Scientist: The target is a Lentisphaerota protein containing a receptor L-domain: MNKLKVSKNGKTNINISNKSLTVLEGCPQEVTGAFDCSGNSLTSLQGSPEKVGGGYNCFFNKLTSLEGSPETINGEFSCHNNQLTTLEGGPKVVVGTYSCSANNLTTLKGSPEKIGKDFYCHYNKLTSLNGCPTEVGGDFFCFENSIAFTEKEIRSICKVKGRVRVS

The starting design is an 80-residue minibinder: MRRFLRRLFKRKPKNLKEAAKEIRKDFRESSEEFELTESDLEDLLNEFFRFFHETGGKDPEEFQKQYKELREEIDEYLER

Here is the predicted structure of the unmutated complex.
Amino acid sequence: MNKLKVSKNGKTNINISNKSLTVLEGCPQEVTGAFDCSGNSLTSLQGSPEKVGGGYNCFFNKLTSLEGSPETINGEFSCHNNQLTTLEGGPKVVVGTYSCSANNLTTLKGSPEKIGKDFYCHYNKLTSLNGCPTEVGGDFFCFENSIAFTEKEIRSICKVKGRVRVS
Amino acid sequence: MRRFLRRLFKRKPKNLKEAAKEIRKDFRESSEEFELTESDLEDLLNEFFRFFHETGGKDPEEFQKQYKELREEIDEYLER
Repeated sequence: MNKLKVSKNGKTNINISNKSLTVLEGCPQEVTGAFDCSGNSLTSLQGSPEKVGGGYNCFFNKLTSLEGSPETINGEFSCHNNQLTTLEGGPKVVVGTYSCSANNLTTLKGSPEKIGKDFYCHYNKLTSLNGCPTEVGGDFFCFENSIAFTEKEIRSICKVKGRVRVS
Repeated sequence: MRRFLRRLFKRKPKNLKEAAKEIRKDFRESSEEFELTESDLEDLLNEFFRFFHETGGKDPEEFQKQYKELREEIDEYLER
């Protein structure tokens, strides 16, 4: 496990990005701040902290599963640029932005019901919006998928406070 | 107050490299004038992520390079 770092406000952040990791080992059960394991070669999040008080970044890995992630993310959750075919096993609550762009998703199963800020699911292989959140507090990007969704389709199933981008 | 972050991209950067350069500049100037919170630093990172996603998520290698540099600089600040 890489060293723990304490921010000026007393929160513990863990940054183990870009360490050529293939597995998470030695993580504490709780991280009071942010957790960043991006830019490794992880295939799963087994070994992840169970609780994270800030954002959670796991982008640029080789994830095929989100199992092991905390249920609640009190910041952003970014799993973009992995090899995910589903969002099942991922967080159920994301207070900030949820980015799952640039994966191999065919549906949105496993998405949180509500996303506090932006939702990015562009550059996937979506053929259906099944599992889509019902509420997004910011923008909803869904362009560059296997089919072209319409803004009307998305707004018919999801309350989007910001912009909907389909192209 | 996030007034300095609200003006981060007065002119739209042409690519990820320029966006990161502007964010690093704003971070350094702001850290000399203010004591930045973790929330302020997350907002800086989120502006970089937003730029990446709004421009189509193109050039993931450049994104990873710039993110690594930003993350390292922010982490050094937080460790003080």

Where do they meet?

Colleague: The binder's second and third helices lie across target loops, which offer aromatics such as Phe59, Phe60 and Tyr120, acids such as Asp36, Asp118 and Asp139, and many serines and asparagines. All structures and binding outcomes here are computed, not measured.

Scientist: True or false: replacing the binder's His53 with Asn, in helix 2, changes binding very little.

Colleague: True, as predicted. Histidine packs against the target's His80, Tyr120, His122 and Phe141 and hydrogen-bonds to Ser99 and His122. Asparagine loses His80 and Ser99 but keeps the rest, which apparently suffices. The starting design remains the current lead.

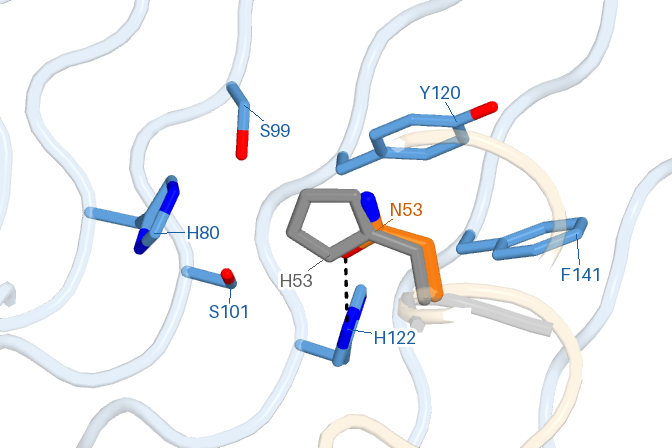
His53 to Asn, with the old side chain gray, the new one orange, and target residues including Tyr120 and His122 blue. These views use one predicted model apiece and draw its polar contacts as dashes; only those that persist from model to model count as bonds in the text.

Scientist: Is the Gln64 to Ile variant, in helix 3, going to bind worse?

Colleague: Yes, it is predicted to. Glutamine hydrogen-bonds to the target's Asn18 and rests against Phe60. Isoleucine's side chain cannot form that bond, which may matter, though the variant gives no reliable placement to inspect. Gln64 stays.

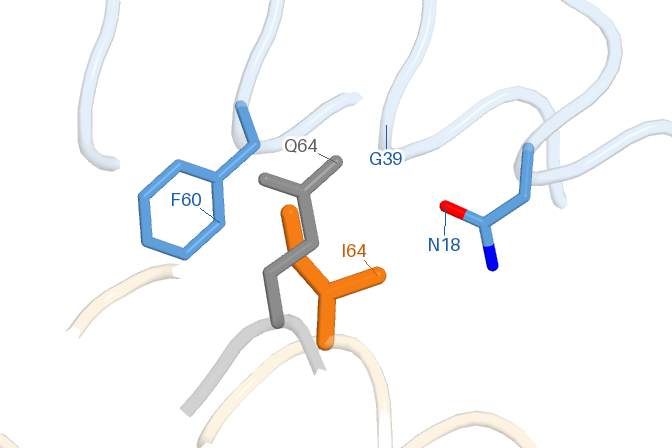
Gln64 to Ile beside the target's Asn18 and Phe60.

Scientist: Is Leu78 to Gln, late in helix 3, an upgrade or a downgrade?

Colleague: Neither; a predicted sideways move. Leucine leans on the target's Ser7, while glutamine only grazes Val6, Ser7 and Asn13. That packing seems to contribute little here, and the current lead stands.

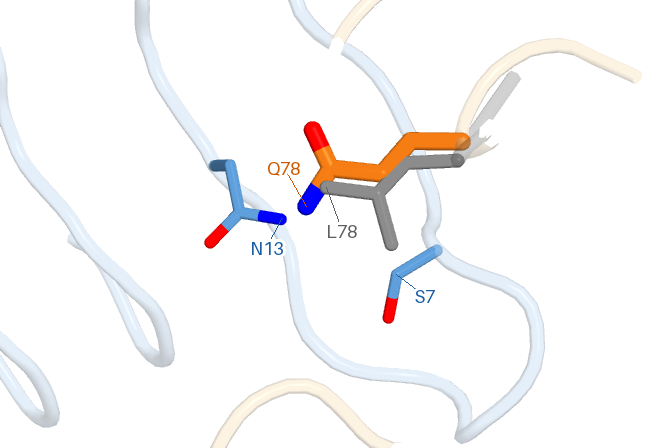
Leu78 to Gln near the target's Ser7 and Asn13.

Scientist: Is the interaction likely to be reinforced by Arg71 to Asp, in the same helix?

Colleague: No, likely undermined, with no dependable pose. Arginine lies against the target's Asn15. Aspartate is shorter and would bring a negative charge toward the target's Asp36, so lost reach and repulsion are both plausible. Arg71 stays.

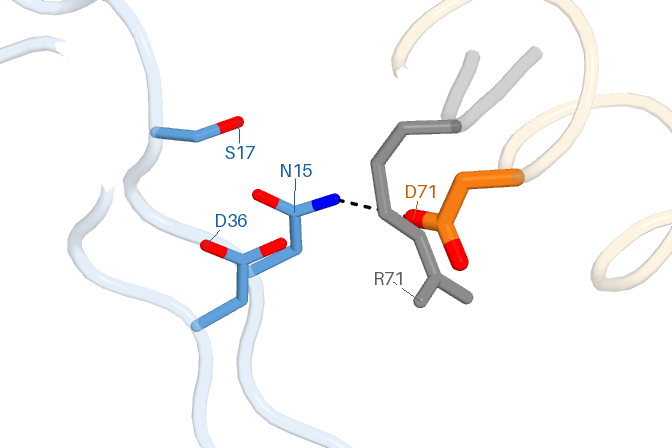
Arg71 to Asp near the target's Asn15 and Asp36.

Scientist: Is a variant pairing Phe49 to Trp with His53 to Asn, both in helix 2, stronger or weaker?

Colleague: Stronger, by prediction, and it becomes the current lead. Phenylalanine packs against the target's Phe59. The larger tryptophan spreads over Glu76, Ser78, His80, Thr97 and Ser99, hydrogen-bonding to Ser78 and His80. Asn53 bonds to Ser99 and touches Tyr120. Elsewhere, the binder's Arg71 gains a salt bridge to Asp36, while its Glu54 loses one to Arg163. Since Asn53 alone makes little difference, tryptophan's wider coverage probably helps, at least alongside asparagine.

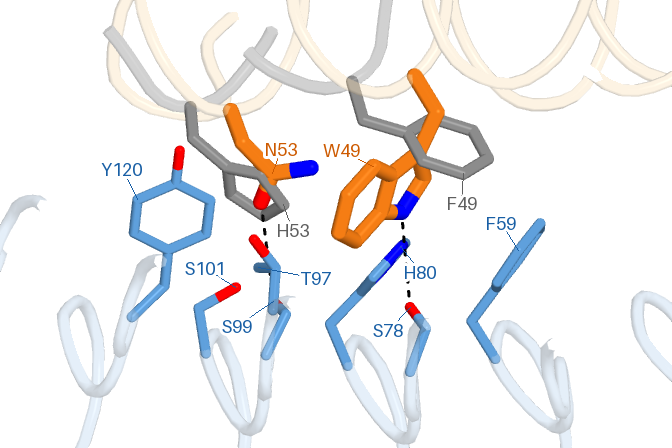
Phe49 to Trp and His53 to Asn among the target's Phe59, Ser78, His80, Ser99 and Tyr120.

Scientist: What follows from Arg71 to Lys together with Arg80 to Lys, at the binder's tail?

Colleague: Decline. The predicted loss is large, and the binder finds no convincing position. Arg71 packs against the target's Asn15 and pairs with Asp36, whereas Arg80 has no steady partner. Lysine keeps the charge but lacks arginine's broad hydrogen-bonding tip. That makes position 71 a suspect, but the replacements cannot be separated, and neither is kept.

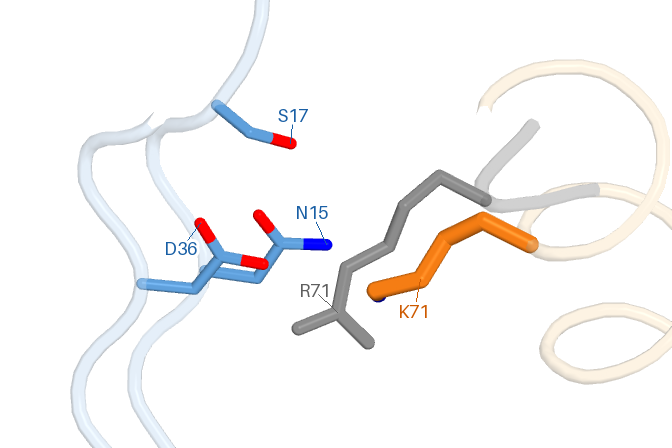
Arg71 to Lys near the target's Asn15 and Asp36.

Scientist: True or false: Glu22 to Leu, in helix 1, changes binding very little.

Colleague: False; predicted binding improves, making this the current lead. Neither side chain has a lasting target contact, so the contacts offer no direct explanation. Elsewhere, the binder's Glu38 and Glu42 gain contacts with the target's Asn13, and Asn53 bonds to His80, while Trp49 loses its bonds to Ser78 and His80. Leucine favors helices and might subtly alter the binder's shape, but that is conjecture.

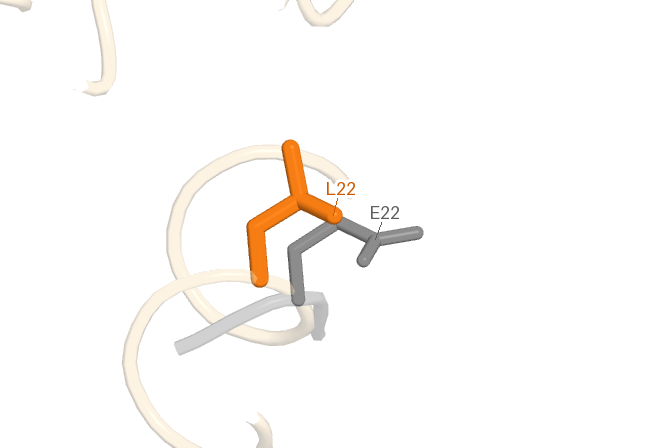
Glu22 to Leu, with no target residue close enough to be drawn.

Scientist: Will Leu36 to Ile, in the loop before helix 2, plus Phe52 to Tyr, within that helix, bind worse?

Colleague: No, about equally in the prediction. Leu36 only brushes the target's Val6, and isoleucine has no steady contact. Either ring at 52 packs against Phe60 and His80, so the added hydroxyl seems to offer little. The binder's Glu38 loosens its hold on Asn13, and Asn53 loses its bond to His80. The current lead is unchanged.

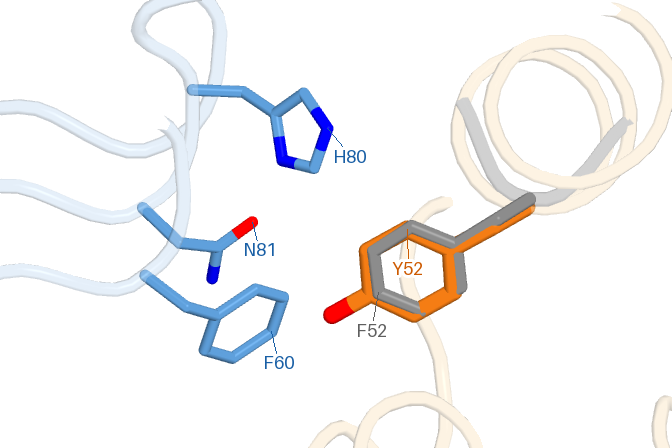
Phe52 to Tyr beside the target's Phe60 and His80.

Scientist: Is Glu38 to Lys, early in helix 2, an upgrade or a downgrade?

Colleague: A large predicted downgrade, with no trustworthy pose. Glutamate packs against the target's Thr12 and Asn13, hydrogen-bonding to both the backbone and side chain of Asn13. Lysine's amine cannot accept hydrogen bonds and might be repelled by the target's Lys11. Glu38 stays.

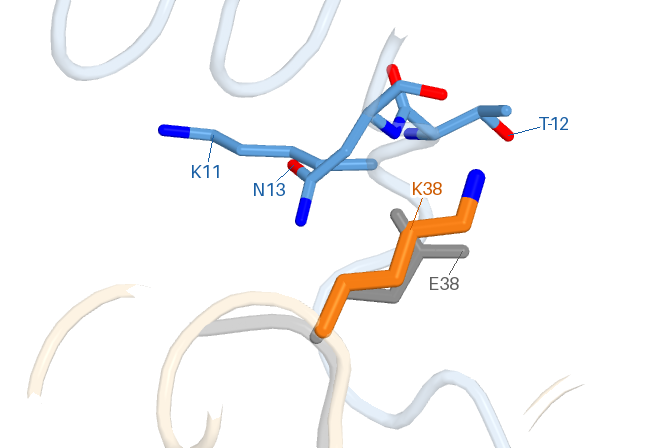
Glu38 to Lys, laid onto the earlier design's pose, near the target's Lys11, Thr12 and Asn13.

Scientist: Is the interaction likely to be reinforced by Glu35 to Val, in the loop before helix 2, with Asn53 to Ser?

Colleague: No, likely undermined badly, and the placement becomes uncertain. Glu35 lies against the target's Leu4 and Val6. Asn53 by now hydrogen-bonds to His80, Ser99, Ser101 and, through a backbone bond, His122. Serine may be too short to span that network, but valine could be responsible too. Both are set aside.

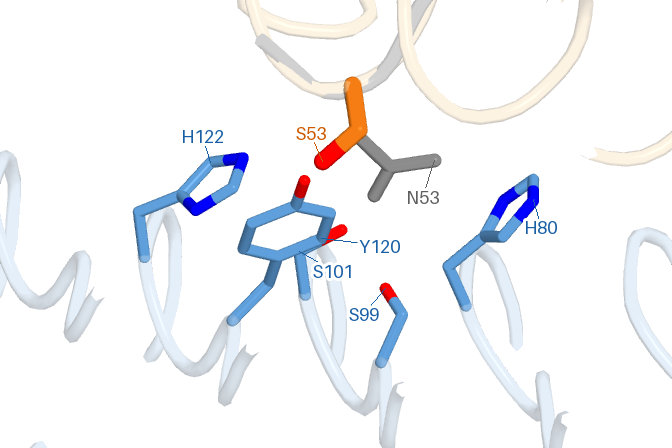
Asn53 to Ser, laid onto the earlier design's pose, among the target's His80, Ser99, Ser101 and His122.

Scientist: Is Glu42 to Leu with Trp49 to Tyr, both in helix 2, stronger or weaker?

Colleague: Much weaker, as modelled, without a reliable pose. Glu42 hydrogen-bonds to the target's Asn13 and touches Ala34. Trp49 bonds to Asn57 and covers Phe59, Glu76, Ser78, Thr97 and Ser99. Leucine removes a polar group and tyrosine offers a smaller ring; either could be costly. The current lead stands.

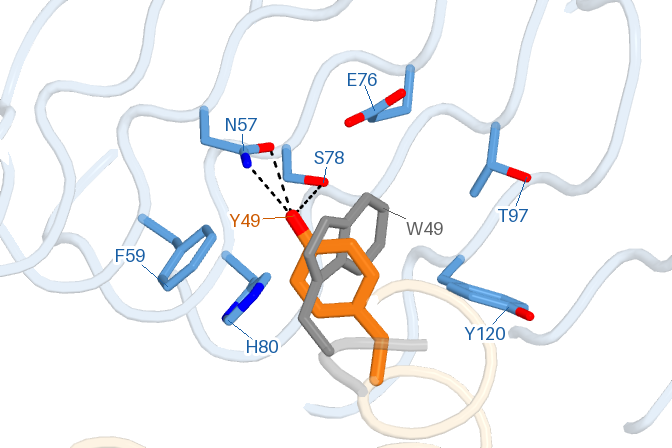
Trp49 to Tyr near the target's Asn57, Phe59, Glu76, Ser78 and Thr97.

Scientist: A verdict on Asp75 to Glu, in helix 3?

Colleague: Decline, and a steep one in the prediction. Both acids hydrogen-bond to the target's Asn15, and glutamate even adds a salt bridge to Lys5. The binder's Trp49 also regains its bonds to Ser78 and His80. However, Glu38 loses its bond to the backbone of Asn13, and Glu42 lets go of Asn13 and Ala34. Perhaps the longer side chain shifts the binder, so a local gain costs more elsewhere. Asp75 stays.

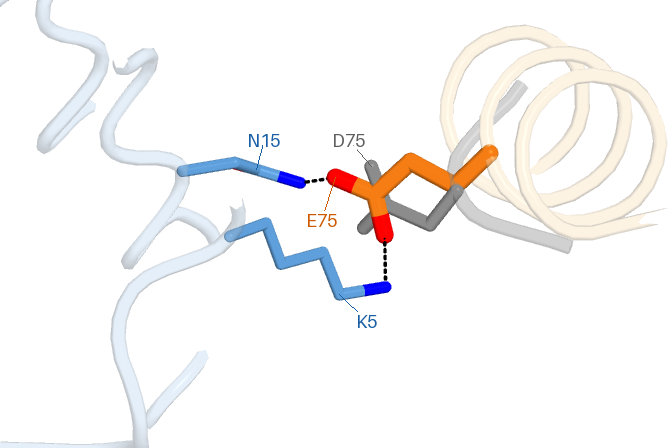
Asp75 to Glu beside the target's Lys5 and Asn15.

Scientist: True or false: Glu32 to Ile, in helix 1, together with Glu35 to Gln changes binding very little.

Colleague: False; predicted binding deteriorates sharply, leaving no credible pose. Glu32 has no steady contact, and Glu35 rests against the target's Leu4 and Val6. The pair removes negative charge near a lysine-rich stretch of the target, which might weaken attraction, though the contacts don't establish that. Neither is kept.

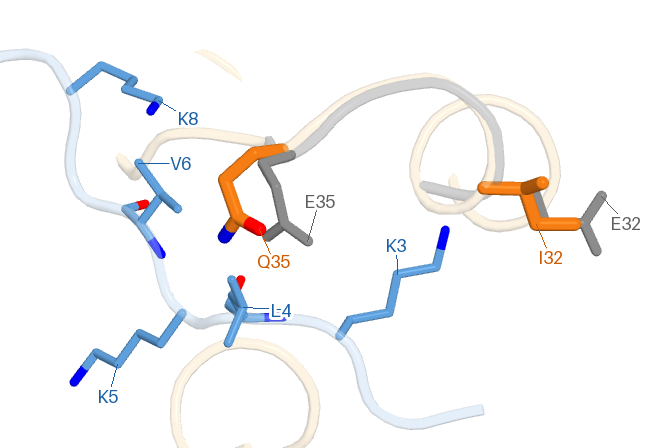
Glu32 to Ile and Glu35 to Gln, laid onto the earlier design's pose, near the target's Lys3, Leu4, Lys5, Val6 and Lys8.

Scientist: Is the Glu54 to Arg variant, at the end of helix 2, going to bind worse?

Colleague: No, it is predicted to bind far better and becomes the current lead. Glutamate sits near the like charge of the target's Asp118. Arginine forms salt bridges with Asp118 and Asp139, while preserving the packing against Tyr120 and Phe141 and the hydrogen bonds to Tyr120 and Arg165. Turning repulsion into attraction apparently outweighs having the target's Arg163 nearby. Elsewhere, the binder's Arg71 gains a bond to Asn15, while Glu42 loses its bond to Asn13.

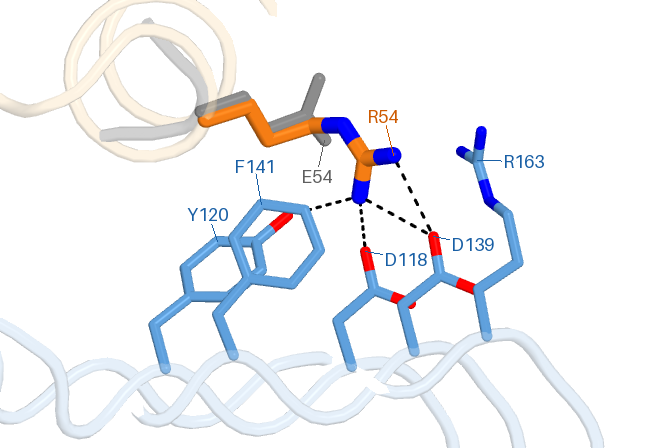
Glu54 to Arg among the target's Asp118, Tyr120, Asp139, Phe141 and Arg163.

Scientist: Is Leu78 to Asn an upgrade or a downgrade?

Colleague: A large predicted downgrade, with no settled pose. Leucine now packs against the target's Lys5 and makes a backbone hydrogen bond with it. Glutamine is tolerated here in the starting design, so polarity alone is a poor explanation. Asparagine is shorter and less suited to helices, and the surrounding contacts have changed; either may matter. Leu78 stays.

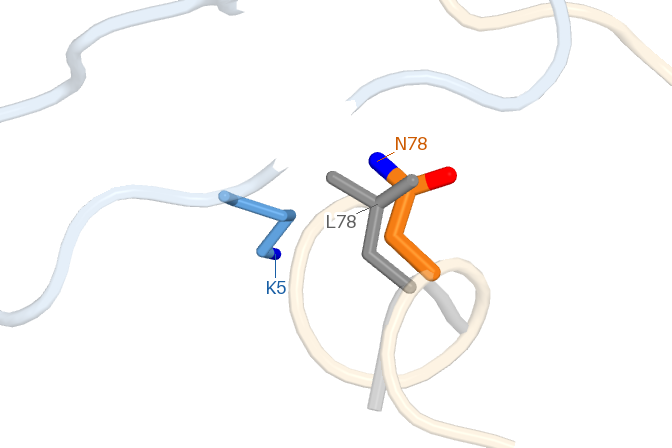
Leu78 to Asn beside the target's Lys5.

Scientist: Which design comes out best overall?

Colleague: The one carrying Glu22 to Leu, Phe49 to Trp, His53 to Asn and Glu54 to Arg. It has a confidently modelled interface and is predicted to bind far better than the start: MRRFLRRLFKRKPKNLKEAAKLIRKDFRESSEEFELTESDLEDLLNEFWRFFNRTGGKDPEEFQKQYKELREEIDEYLER

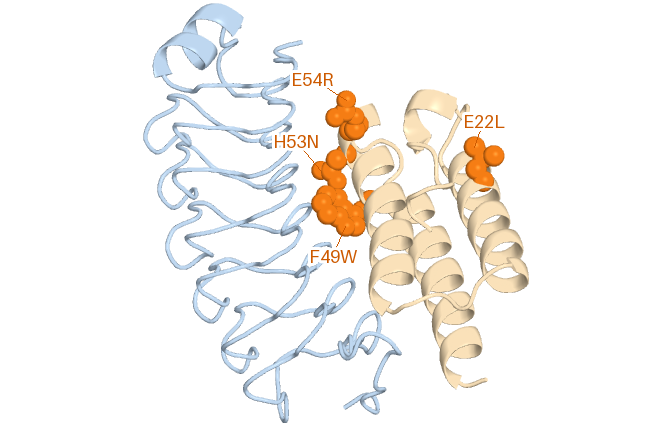
The final complex, with the target pale blue, the binder pale orange and side chains that differ from the start as orange spheres.

Scientist: What does this target want from a binder?

Colleague: Along helix 2, the predictions favor arginine at 54 facing the target's Asp118 and Asp139, a broad tryptophan at 49 paired with a hydrogen-bonding asparagine at 53, and glutamate at 38 reaching Asn13. Aromatics at binder positions 52, 63 and 67 cover the target's Phe59 and Phe60. Along helix 3, they favor glutamine at 64, arginine at 71 by the target's Asp36, a short aspartate at 75 by Asn15, and leucine at 78. Leucine at 22 helps for unclear reasons.

They argue against reversing the charge at 38 or 71, placing isoleucine at 64, lengthening Asp75 or putting asparagine at 78. The binder's Glu35 and Glu42 are prudent to keep, though that evidence comes only from paired replacements.